Changing an antibody Fv against single-stranded DNA-binding protein

Target, single-stranded DNA-binding protein: MNYAIFTVKVIKNSGQSFFADGTALTELTVQLPQIRKNTAKTILQLSIWGKLSYDVAKYYQPDDYVIIEGYVSIRDLNMDRVVNLIDKQVEISVFKLYPLLLKS

Starting Fv, numbered sequentially along each chain: VH: EVQLVESGGGLVQPGGSLRLSCAASEITSGISLMRWVRQAPGKGLEWVSDILSNGNKSYADSVKGRFSISRDNSKNTMYLQMSDLRAEDTAVYYCARLPTRDSPDPFVWGQGTTVTVSS VL: DIQMTQSPASLSASVGDRVTISCQASQDVYNALNWYQHKPGRAPKLLIFDASSSFTGVPSRFSGSGSGTHFTLTISSLQPEDIATYYCLQRFTTPLTFGGGTKVEIK

Co-folded model of the target and the binder:
Amino acid sequence: MNYAIFTVKVIKNSGQSFFADGTALTELTVQLPQIRKNTAKTILQLSIWGKLSYDVAKYYQPDDYVIIEGYVSIRDLNMDRVVNLIDKQVEISVFKLYPLLLKS
Amino acid sequence: EVQLVESGGGLVQPGGSLRLSCAASEITSGISLMRWVRQAPGKGLEWVSDILSNGNKSYADSVKGRFSISRDNSKNTMYLQMSDLRAEDTAVYYCARLPTRDSPDPFVWGQGTTVTVSS
Amino acid sequence: DIQMTQSPASLSASVGDRVTISCQASQDVYNALNWYQHKPGRAPKLLIFDASSSFTGVPSRFSGSGSGTHFTLTISSLQPEDIATYYCLQRFTTPLTFGGGTKVEIK
């Protein structure tokens, strides 16, 4: 089973992009809560697609806190062709998102 | 040019299993959607399953619990593991790769692979 | 699940005729409606997405219209190469569902 639930702070809402057939994709940049002193900030990329992506693109702003449910995946990034280095990006494919604390 | 090639079709008895493959010739992209669509003899098109490059997946009700979609992004290949096959699964199976609209990669289809479920 | 009903199931027209195919959704799909062309032995081909937007390379004689629950595909001047079965597809929600298809033939 691949399933995760997080409380996260929205850092950036990149808005909608689209697949070639019109299917919508919304991406958020989010931060995990930082509980301990001297812990580096953990930034995650969220992918929301389908009908949920429409709502997410419109209604969530930086500094909102949300609870997400999703699947975790790792995507290889081809960052440097000369040295054959592969950087990795942790992505969460969100299937549910709940408001926790919205900026007013 | 980018090509998708399906393989793994064939004749199988009811209750049997097959694994279909859909290999892209050389596309590498960050985000894409891959799709299976089938057509039974004399019938219309039916959506079977989607998988996003991050592993998020969905299935038609008719195949849930029996079919499992997966992808290996390092090989540009998508798989459809079919189990507990039934006569109504007899069809031509098409794969497709959908890039994002901003991508230079094209929206492409394979030519199809035939699955026949018969005793 | 969203049911997609196409009409007519088949039609026959002359080269140069205007052809109209309709598609009805059982619930609101907004503009998340695509049209596909399918010829025997070939992969499906996307013609129209978002109800009315033409996909790259599609001849201008193909156009789509509608929103919500009622949609149409129009071929303004039927050509011999347009012999095919045409399908609508809703992509508003999973499971994605095709219409039953409209077979277009030339007299």
């Amino acid at each position: 089973m691949n399933y995760a639930i997080f409380t996260v702070k929205v850092i950036k809402n990149s808005g909608q992009s689209f697949f070639a057939d019109g299917t919508a994709l919304t991406e958020l940049t989010v931060q995990l809560p930082q509980i301990r002193k001297n812990t580096a900030k953990t930034i995650l990329q969220l992918s929301i697609w389908g009908k949920l992506s429409y709502d997410v693109a419109k209604y969530y702003q930086p500094d909102d806190y949300v609870i997400i449910e999703g699947y975790v995946s790792i995507r290889d990034l081809n960052m440097d062709r000369v040295v054959n280095l592969i950087d990795k990006q942790v992505e969460i494919s969100v299937f549910k998102l709940y408001p926790l604390l919205l900026k007013s | 040019e980018v090509q998708l090639v399906e393989s793994g079709g064939g004749l199988v008895q009811p209750g049997g299993s097959l694994r279909l493959s859909c290999a892209a010739s050389e596309i590498t992209s960050g985000i894409s959607l891959m799709r299976w669509v089938r057509q039974a003899p004399g019938k219309g098109l039916e959506w079977v399953s989607d998988i996003l490059s991050n592993g998020n997946k969905s299935y038609a009700d008719s195949v849930k619990g029996r079919f499992s979609i997966s992808r290996d992004n390092s090989k540009n290949t998508m798989y459809l593991q079919m189990s507990d096959l039934r006569a109504e699964d007899t069809a031509v199976y098409y794969c497709a790769r959908l890039p994002t609209r901003d991508s230079p990669d094209p929206f492409v289809w394979g030519q199809g692979t035939t699955v026949t479920v018969s005793s | 699940d969203i049911q997609m009903t196409q009409s007519p199931a088949s039609l026959s027209a002359s080269v140069g005729d205007r052809v109209t195919i309709s598609c009805q959704a059982s619930q609101d799909v907004y503009n998340a409606l695509n049209w596909y062309q399918h010829k025997p032995g070939r992969a499906p081909k996307l013609l129209i997405f978002d109800a009315s937007s033409s996909f790259t390379g599609v001849p201008s004689r193909f156009s789509g219209s509608g929103s919500g629950t009622h949609f149409t595909l129009t071929i303004s001047s039927l050509q011999p190469e347009d012999i095919a079965t045409y399908y609508c597809l809703q992509r508003f929600t999973t499971p994605l569902t095709f219409g039953g298809g409209t077979k277009v033939e030339i007299k």

All structures and effects on binding described here are computed predictions, not laboratory measurements.

1. How do heavy G30N, I31T, S32Y and L33W affect complex formation with the target? It is predicted to be disfavoured, so the starting design stays. In that design, heavy I31 lies against target F19 and L25, and heavy L33 against target F19 and W49. A polar threonine and a bulky tryptophan may suit this hydrophobic patch poorly, but the altered CDR-H1 cannot be placed reliably enough to tell.

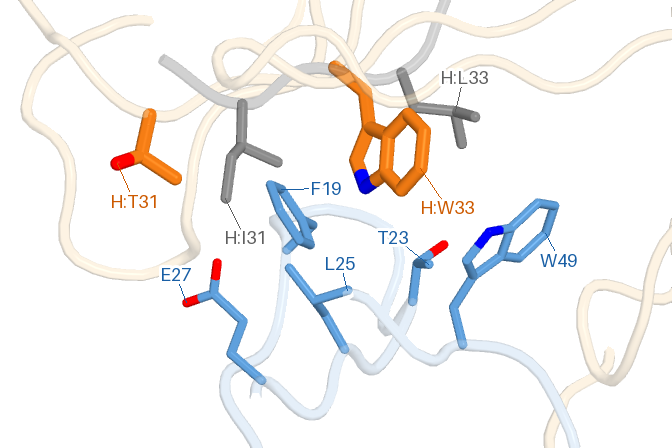
Heavy L33W and I31T near target F19, L25 and W49, with old side chains gray, new ones orange and target residues blue. These views use one predicted model apiece and draw its polar contacts as dashes; the text follows the consensus of the predictions, so the two can differ.

2. What do heavy I31K, N54S, P99T and D105N do to the strength of the complex? They are predicted to strengthen it, and all are carried forward. Heavy K31 gives up target F19 but keeps L25 and forms salt bridges with E27 and E91. These plausibly outweigh its closeness to the like-charged target R75 and the hydrogen bonds that heavy N54 made to target S73 and S93. Heavy T99 preserves a backbone hydrogen bond with target A20, while heavy 105 makes no lasting contact either way.

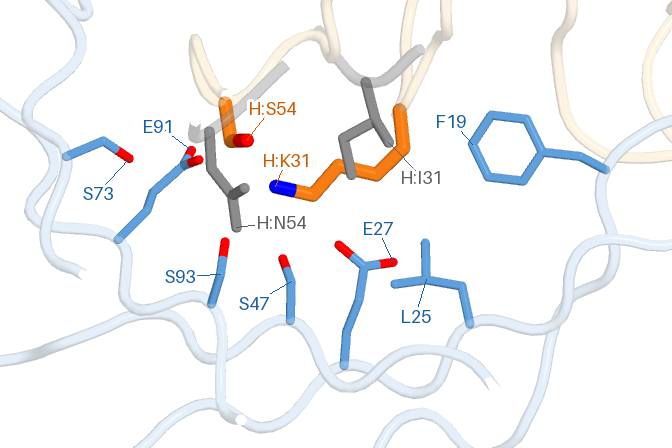
Heavy I31K and N54S near target L25, E27, S73, E91 and S93.

3. Does adding heavy L52A and N56S gain or lose affinity? It gains a great deal of predicted affinity, and both changes are kept. Heavy A52 only grazes target W49, where leucine rested, while heavy S56 meets target L25 and hydrogen-bonds to E27. The Fv settles differently: heavy L33 reaches target T23 and W49, and heavy R35 bonds to T23, though heavy K31 loses target E27. Smaller CDR-H2 side chains probably allow this fit against the target's strands.

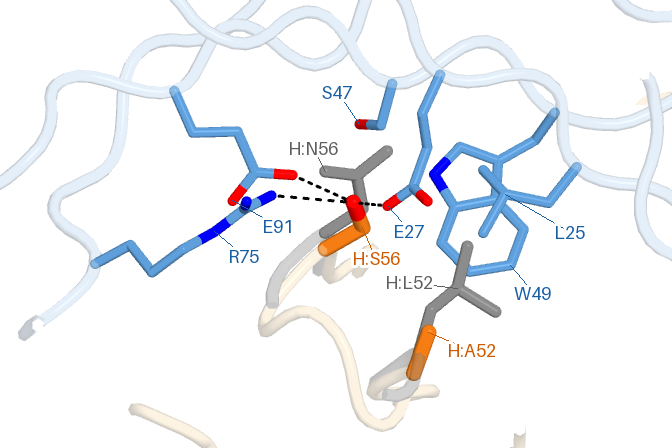
Heavy N56S and L52A near target L25, E27 and W49, with the old binder overlaid on the new pose.

4. What outcome would you predict for heavy T99W and R101Y with light N34R and T94M? Complex formation is predicted to be strongly disfavoured against the best design so far. Heavy T99 and R101 normally meet target A20, light N34 bonds to the backbone of target D21, and light T94 touches target W49. Larger side chains may crowd the target's A20–D21 loop, but no dependable arrangement emerges to show this.

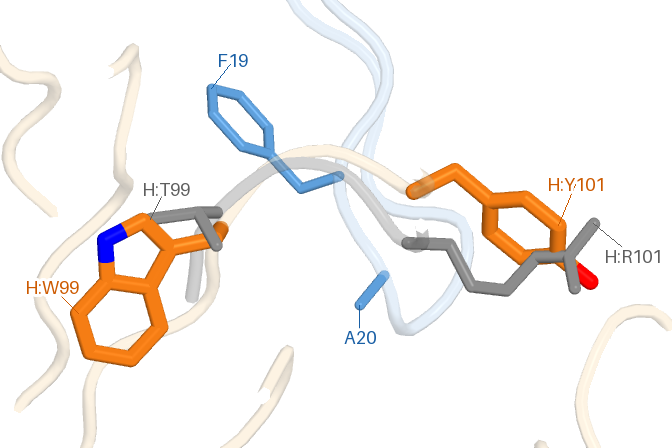
Heavy R101Y and T99W near target F19 and A20.

5. What do heavy A52I, Y59S and L98Y with light F92V do to the complex? They are predicted to weaken it and are dropped. Heavy I52 adds contact with target F19, L25 and W49, but heavy S59 loses the tyrosine's contact with target Y71, and heavy Y98 keeps target D21 while losing F19. Light V92 retains its contacts with target K51. The hydrophobic losses may outweigh the gain, or the isoleucine may itself be too large.

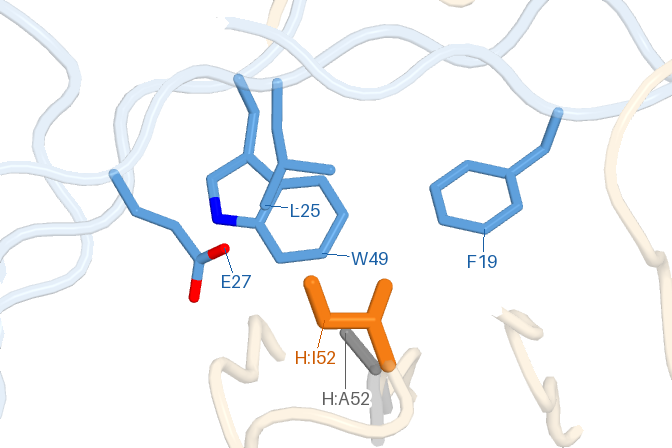
Heavy A52I near target F19, L25 and W49.

6. Does the variant with heavy R35H and R101L and light F55L and F92Y gain or lose affinity? It loses much of its predicted affinity and is set aside. Heavy R35 forms a salt bridge with target D21 and a hydrogen bond to T23, which a shorter, mostly neutral histidine is unlikely to reproduce. The other positions border target A20 and K51. With the variant's placement uncertain, the arginine is only a suspect.

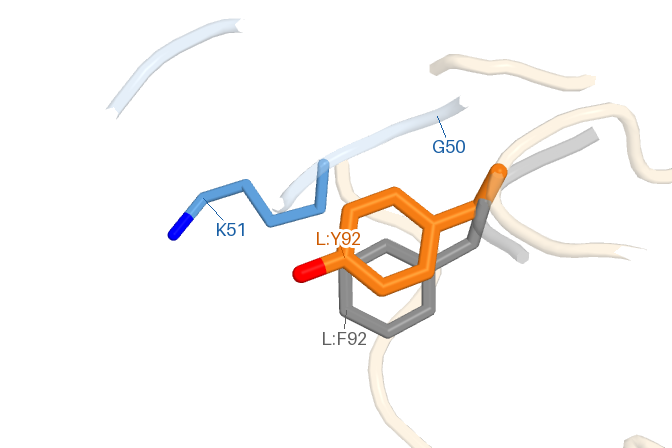
Light F92Y near target G50 and K51, with the variant overlaid on the earlier pose.

7. How do heavy S56F and T99L affect complex formation? It is predicted to be disfavoured, and neither is kept. Heavy F56 trades target L25 and the E27 hydrogen bond for contact with W49 and S93. The Fv moves, separating heavy L33 and R35 from target T23 and heavy S54 from target E27. Since heavy L99 keeps the backbone bond with target A20, the ring is the likelier cause.

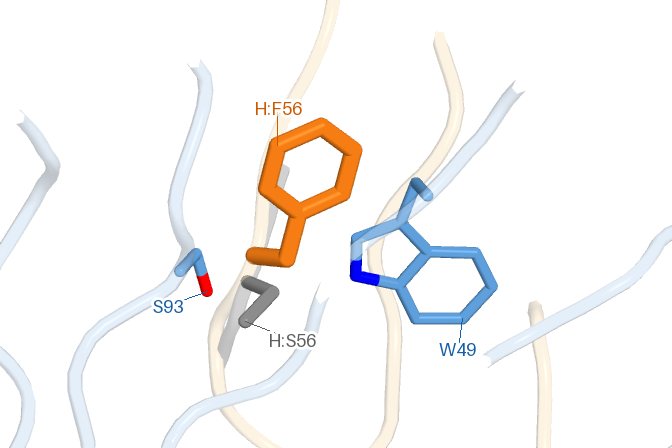
Heavy S56F near target W49 and S93, with the old binder overlaid on the new pose.

8. What do heavy S56G and R101A do to the strength of the complex? Nothing notable is predicted, so the best design so far stands. Heavy G56 loses target L25 and E27, and heavy A101 only brushes target A20. Meanwhile heavy P106 gains contact with target A20, and light F49 with target D21. Neither original side chain seems essential, which suggests that smallness matters more at heavy 56 than the hydrogen bond.

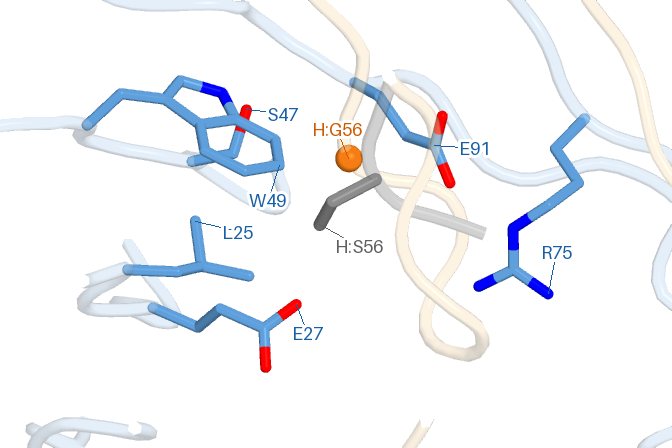
Heavy S56G near target L25, E27, S47 and W49.

9. Do heavy S54Y and light R91Y raise or lower affinity? Predicted affinity falls sharply, and both are dropped. Heavy Y54 keeps a backbone bond to target R75 but loses the hydrogen bond to E27. Light Y91 rests against target G22 and T23 without the arginine's bonds to the D21 and G22 backbone. Arginine is well suited to bonding with exposed loop carbonyls, and aromatic contact appears a poor substitute, though either change could dominate.

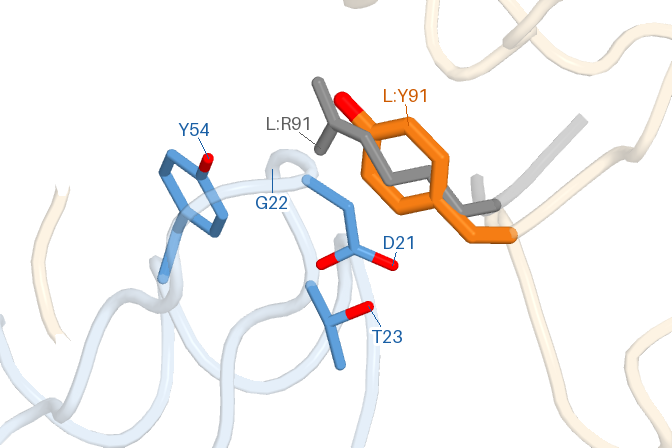
Light R91Y near target D21, G22 and T23.

10. What would you predict for heavy G55P, S56V and P106V with light N34Y? Complex formation is predicted to be strongly disfavoured, and none is retained. No trustworthy structure results, so explanations are tentative. Proline restricts the CDR-H2 backbone near target R75 and E91, and valine adds a branch beside target L25 and E27. Tyrosine also replaces light N34, which bonds to the target D21 backbone.

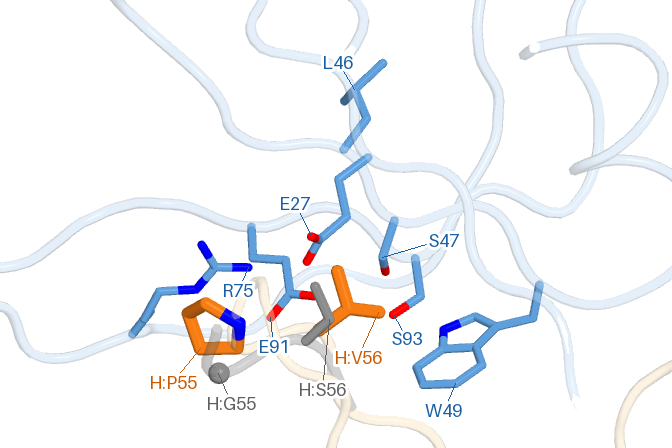
Heavy S56V and G55P near target E27, W49, R75 and E91, with the variant overlaid on the earlier pose.

11. What do heavy S56D and T100L do to the complex? They are predicted to weaken it and are not kept. Heavy D56 leaves target L25 and E27, and as the Fv repositions, heavy R35 loses its bond to target T23 and heavy S54 its bond to target E27. A carboxylate is plausibly unwelcome near target E27 and E91. New contacts from heavy L100 to target S17 and F19 do not appear to compensate.

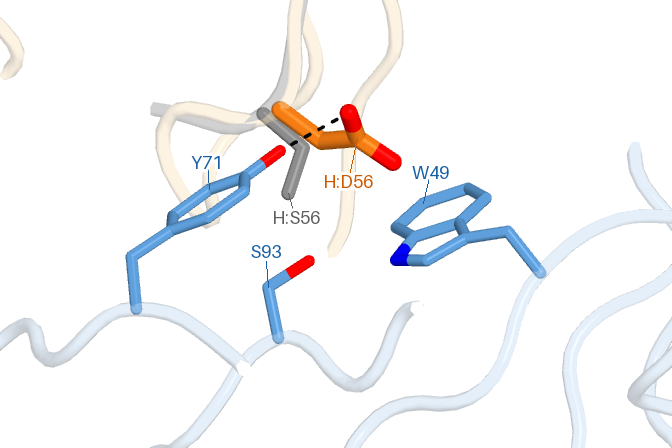
Heavy S56D near target W49, Y71 and S93, with the old binder overlaid on the new pose.

12. Does the heavy A52G, S58P, R101S and F107M variant gain or lose affinity? It is predicted to lose heavily and is discarded. In the best design so far, heavy S58 lies against target W49 and heavy F107 against target D21. Glycine and proline together could distort CDR-H2, but the variant has no well-defined position on the target, leaving the cause unresolved.

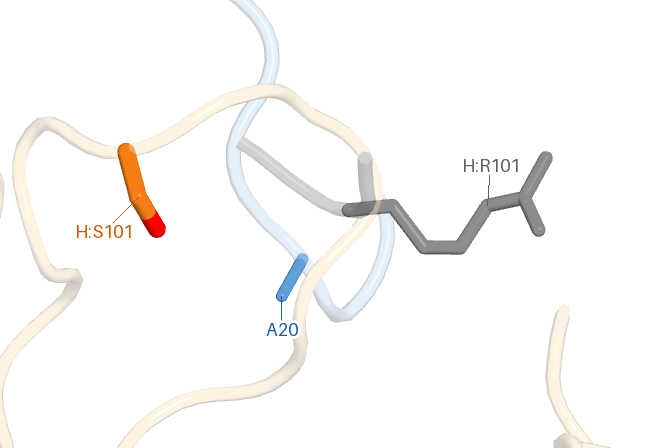
Heavy R101S near target A20, with the variant overlaid on the earlier pose.

13. How do heavy G55N and S56T affect complex formation? It is predicted to be strongly disfavoured, so both are dropped. Heavy N55 now meets target R75, and heavy T56 keeps the E27 hydrogen bond while exchanging L25 for S47 and W49. Heavy S58 loses target W49. These contacts hardly explain so large a drop; the CDR-H2 turn may need glycine's flexibility or lack room for added bulk.

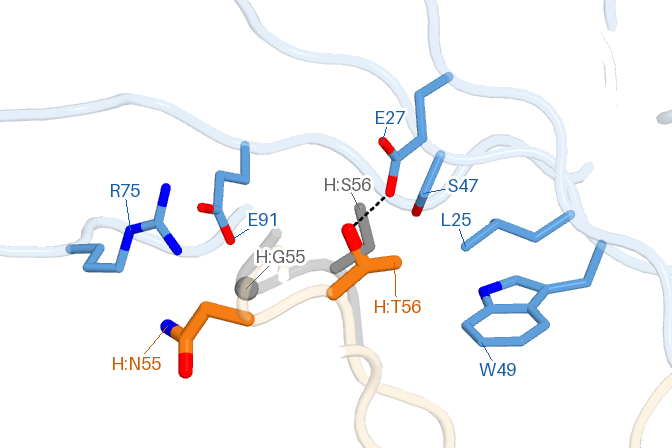
Heavy S56T and G55N near target E27, S47, W49 and R75.

14. What do heavy S56Q and R101W do to the strength of the complex? They are predicted to weaken it greatly, and neither stays. Heavy Q56 loses target L25 and lies against E27 and S47, hydrogen-bonding to S47 instead of E27. Heavy W101 loses target A20 and finds no lasting partner. Shrinking both positions was tolerated in design 8, so bulk at one or both is the likely problem.

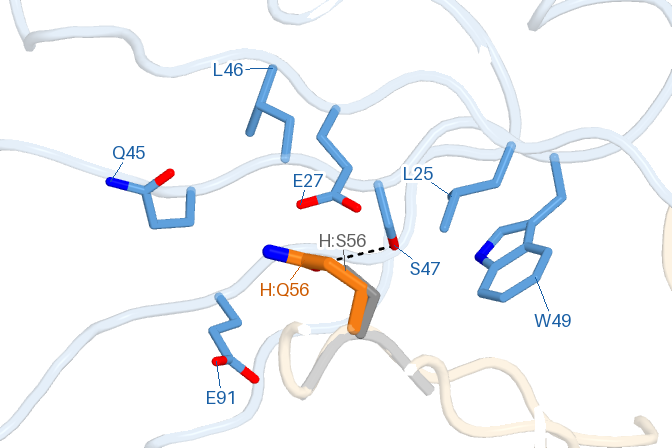
Heavy S56Q near target L25, E27, S47 and W49.

15. Do light F92Y and T94P raise or lower affinity? Predicted affinity rises, and both are carried forward. Light Y92 keeps the backbone hydrogen bond and close contact with target K51, and light P94 lies against target W49 as threonine did. The unchanged partners do not explain the gain. Proline may stiffen CDR-L3 or fit the tryptophan ring better, but the changes are not separated.

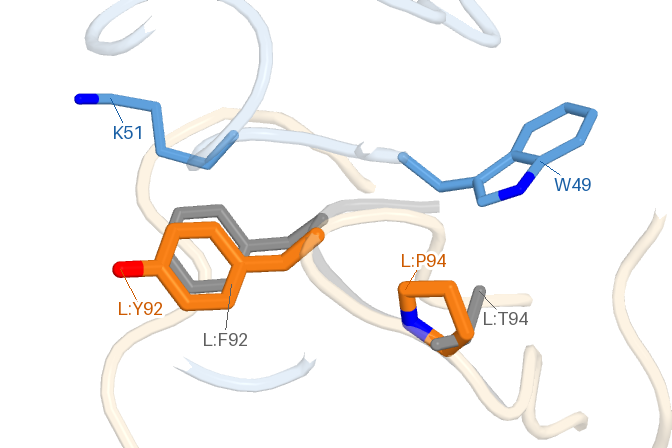
Light F92Y and T94P near target W49 and K51.

16. What would you predict for heavy L33A, L98R and R101H with light P94D? Complex formation is predicted to be strongly disfavoured against the best design so far. Alanine shortens heavy L33, which spans target F19, T23 and W49. Charges replace heavy L98 beside target F19 and light P94 beside target W49. Losing nonpolar cover on these rings is a reasonable explanation, although the modelled complex is too uncertain to confirm it.

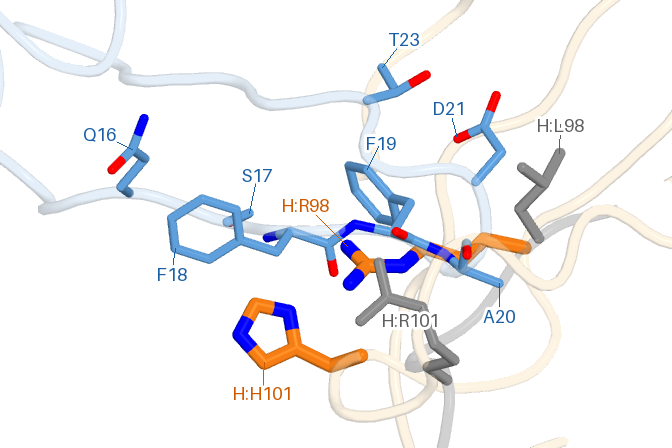
Heavy R101H and L98R near target F19, A20 and D21, with the variant overlaid on the earlier pose.

17. What do heavy A52F and F107I do to the complex? They are predicted to weaken it greatly and are dropped. Heavy F52 contacts target F19, T23, L25 and W49, but heavy L33 loses W49, heavy R35 loses its bond to T23, and heavy S56 loses L25. Heavy I107 meets target A20 instead of D21. The new ring seems to win its contacts at its neighbours' expense.

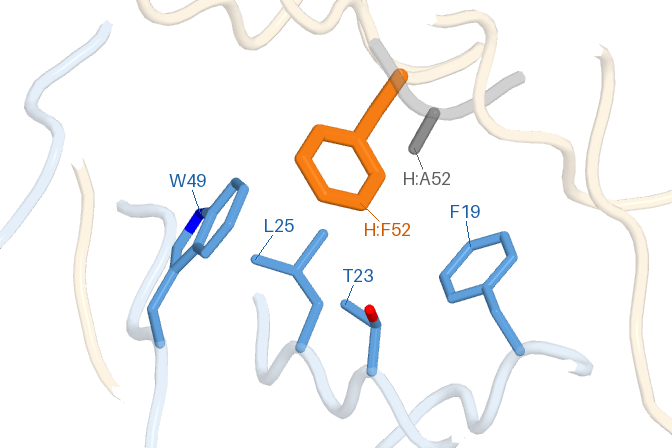
Heavy A52F near target F19, T23, L25 and W49.

The best overall is design 15, carrying heavy I31K, L52A, N54S, N56S, P99T and D105N with light F92Y and T94P. It is predicted to bind far better than the starting Fv, with moderate confidence in its interface.

Final sequence: VH: EVQLVESGGGLVQPGGSLRLSCAASEITSGKSLMRWVRQAPGKGLEWVSDIASSGSKSYADSVKGRFSISRDNSKNTMYLQMSDLRAEDTAVYYCARLTTRDSPNPFVWGQGTTVTVSS VL: DIQMTQSPASLSASVGDRVTISCQASQDVYNALNWYQHKPGRAPKLLIFDASSSFTGVPSRFSGSGSGTHFTLTISSLQPEDIATYYCLQRYTPPLTFGGGTKVEIK

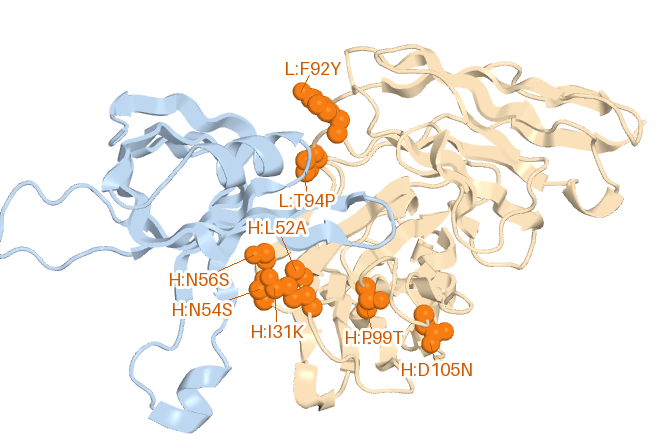
The final complex, with the target pale blue, the binder pale orange and side chains that differ from the start as orange spheres.

The predictions favour a binder that holds the target's A20–G22 loop with polar contacts: a salt bridge from heavy R35 to target D21, and hydrogen bonds from light N34 and R91 and the heavy 99 backbone to the loop's backbone. Beside it, target F19 and W49 suit moderate nonpolar side chains, with heavy L33 meeting both, heavy L98 on F19 and light P94 on W49. Aromatic heavy Y59 and light Y92 lie against target Y71 and K51, respectively.

Along the target's strands, the predictions favour a compact CDR-H2 with alanine at heavy 52, serine at 54, glycine at 55 and serine or glycine at 56. The serines bond to target E27, while heavy K57 pairs with target E91. Heavy K31 ends up hydrogen-bonding to target S17, and the arginine at heavy 101 appears dispensable. Since the changes always came in groups, these individual preferences are inferences. They argue against bulk at heavy 52 or 56, negative charge near target E27, and replacing the side chains that bond to target D21.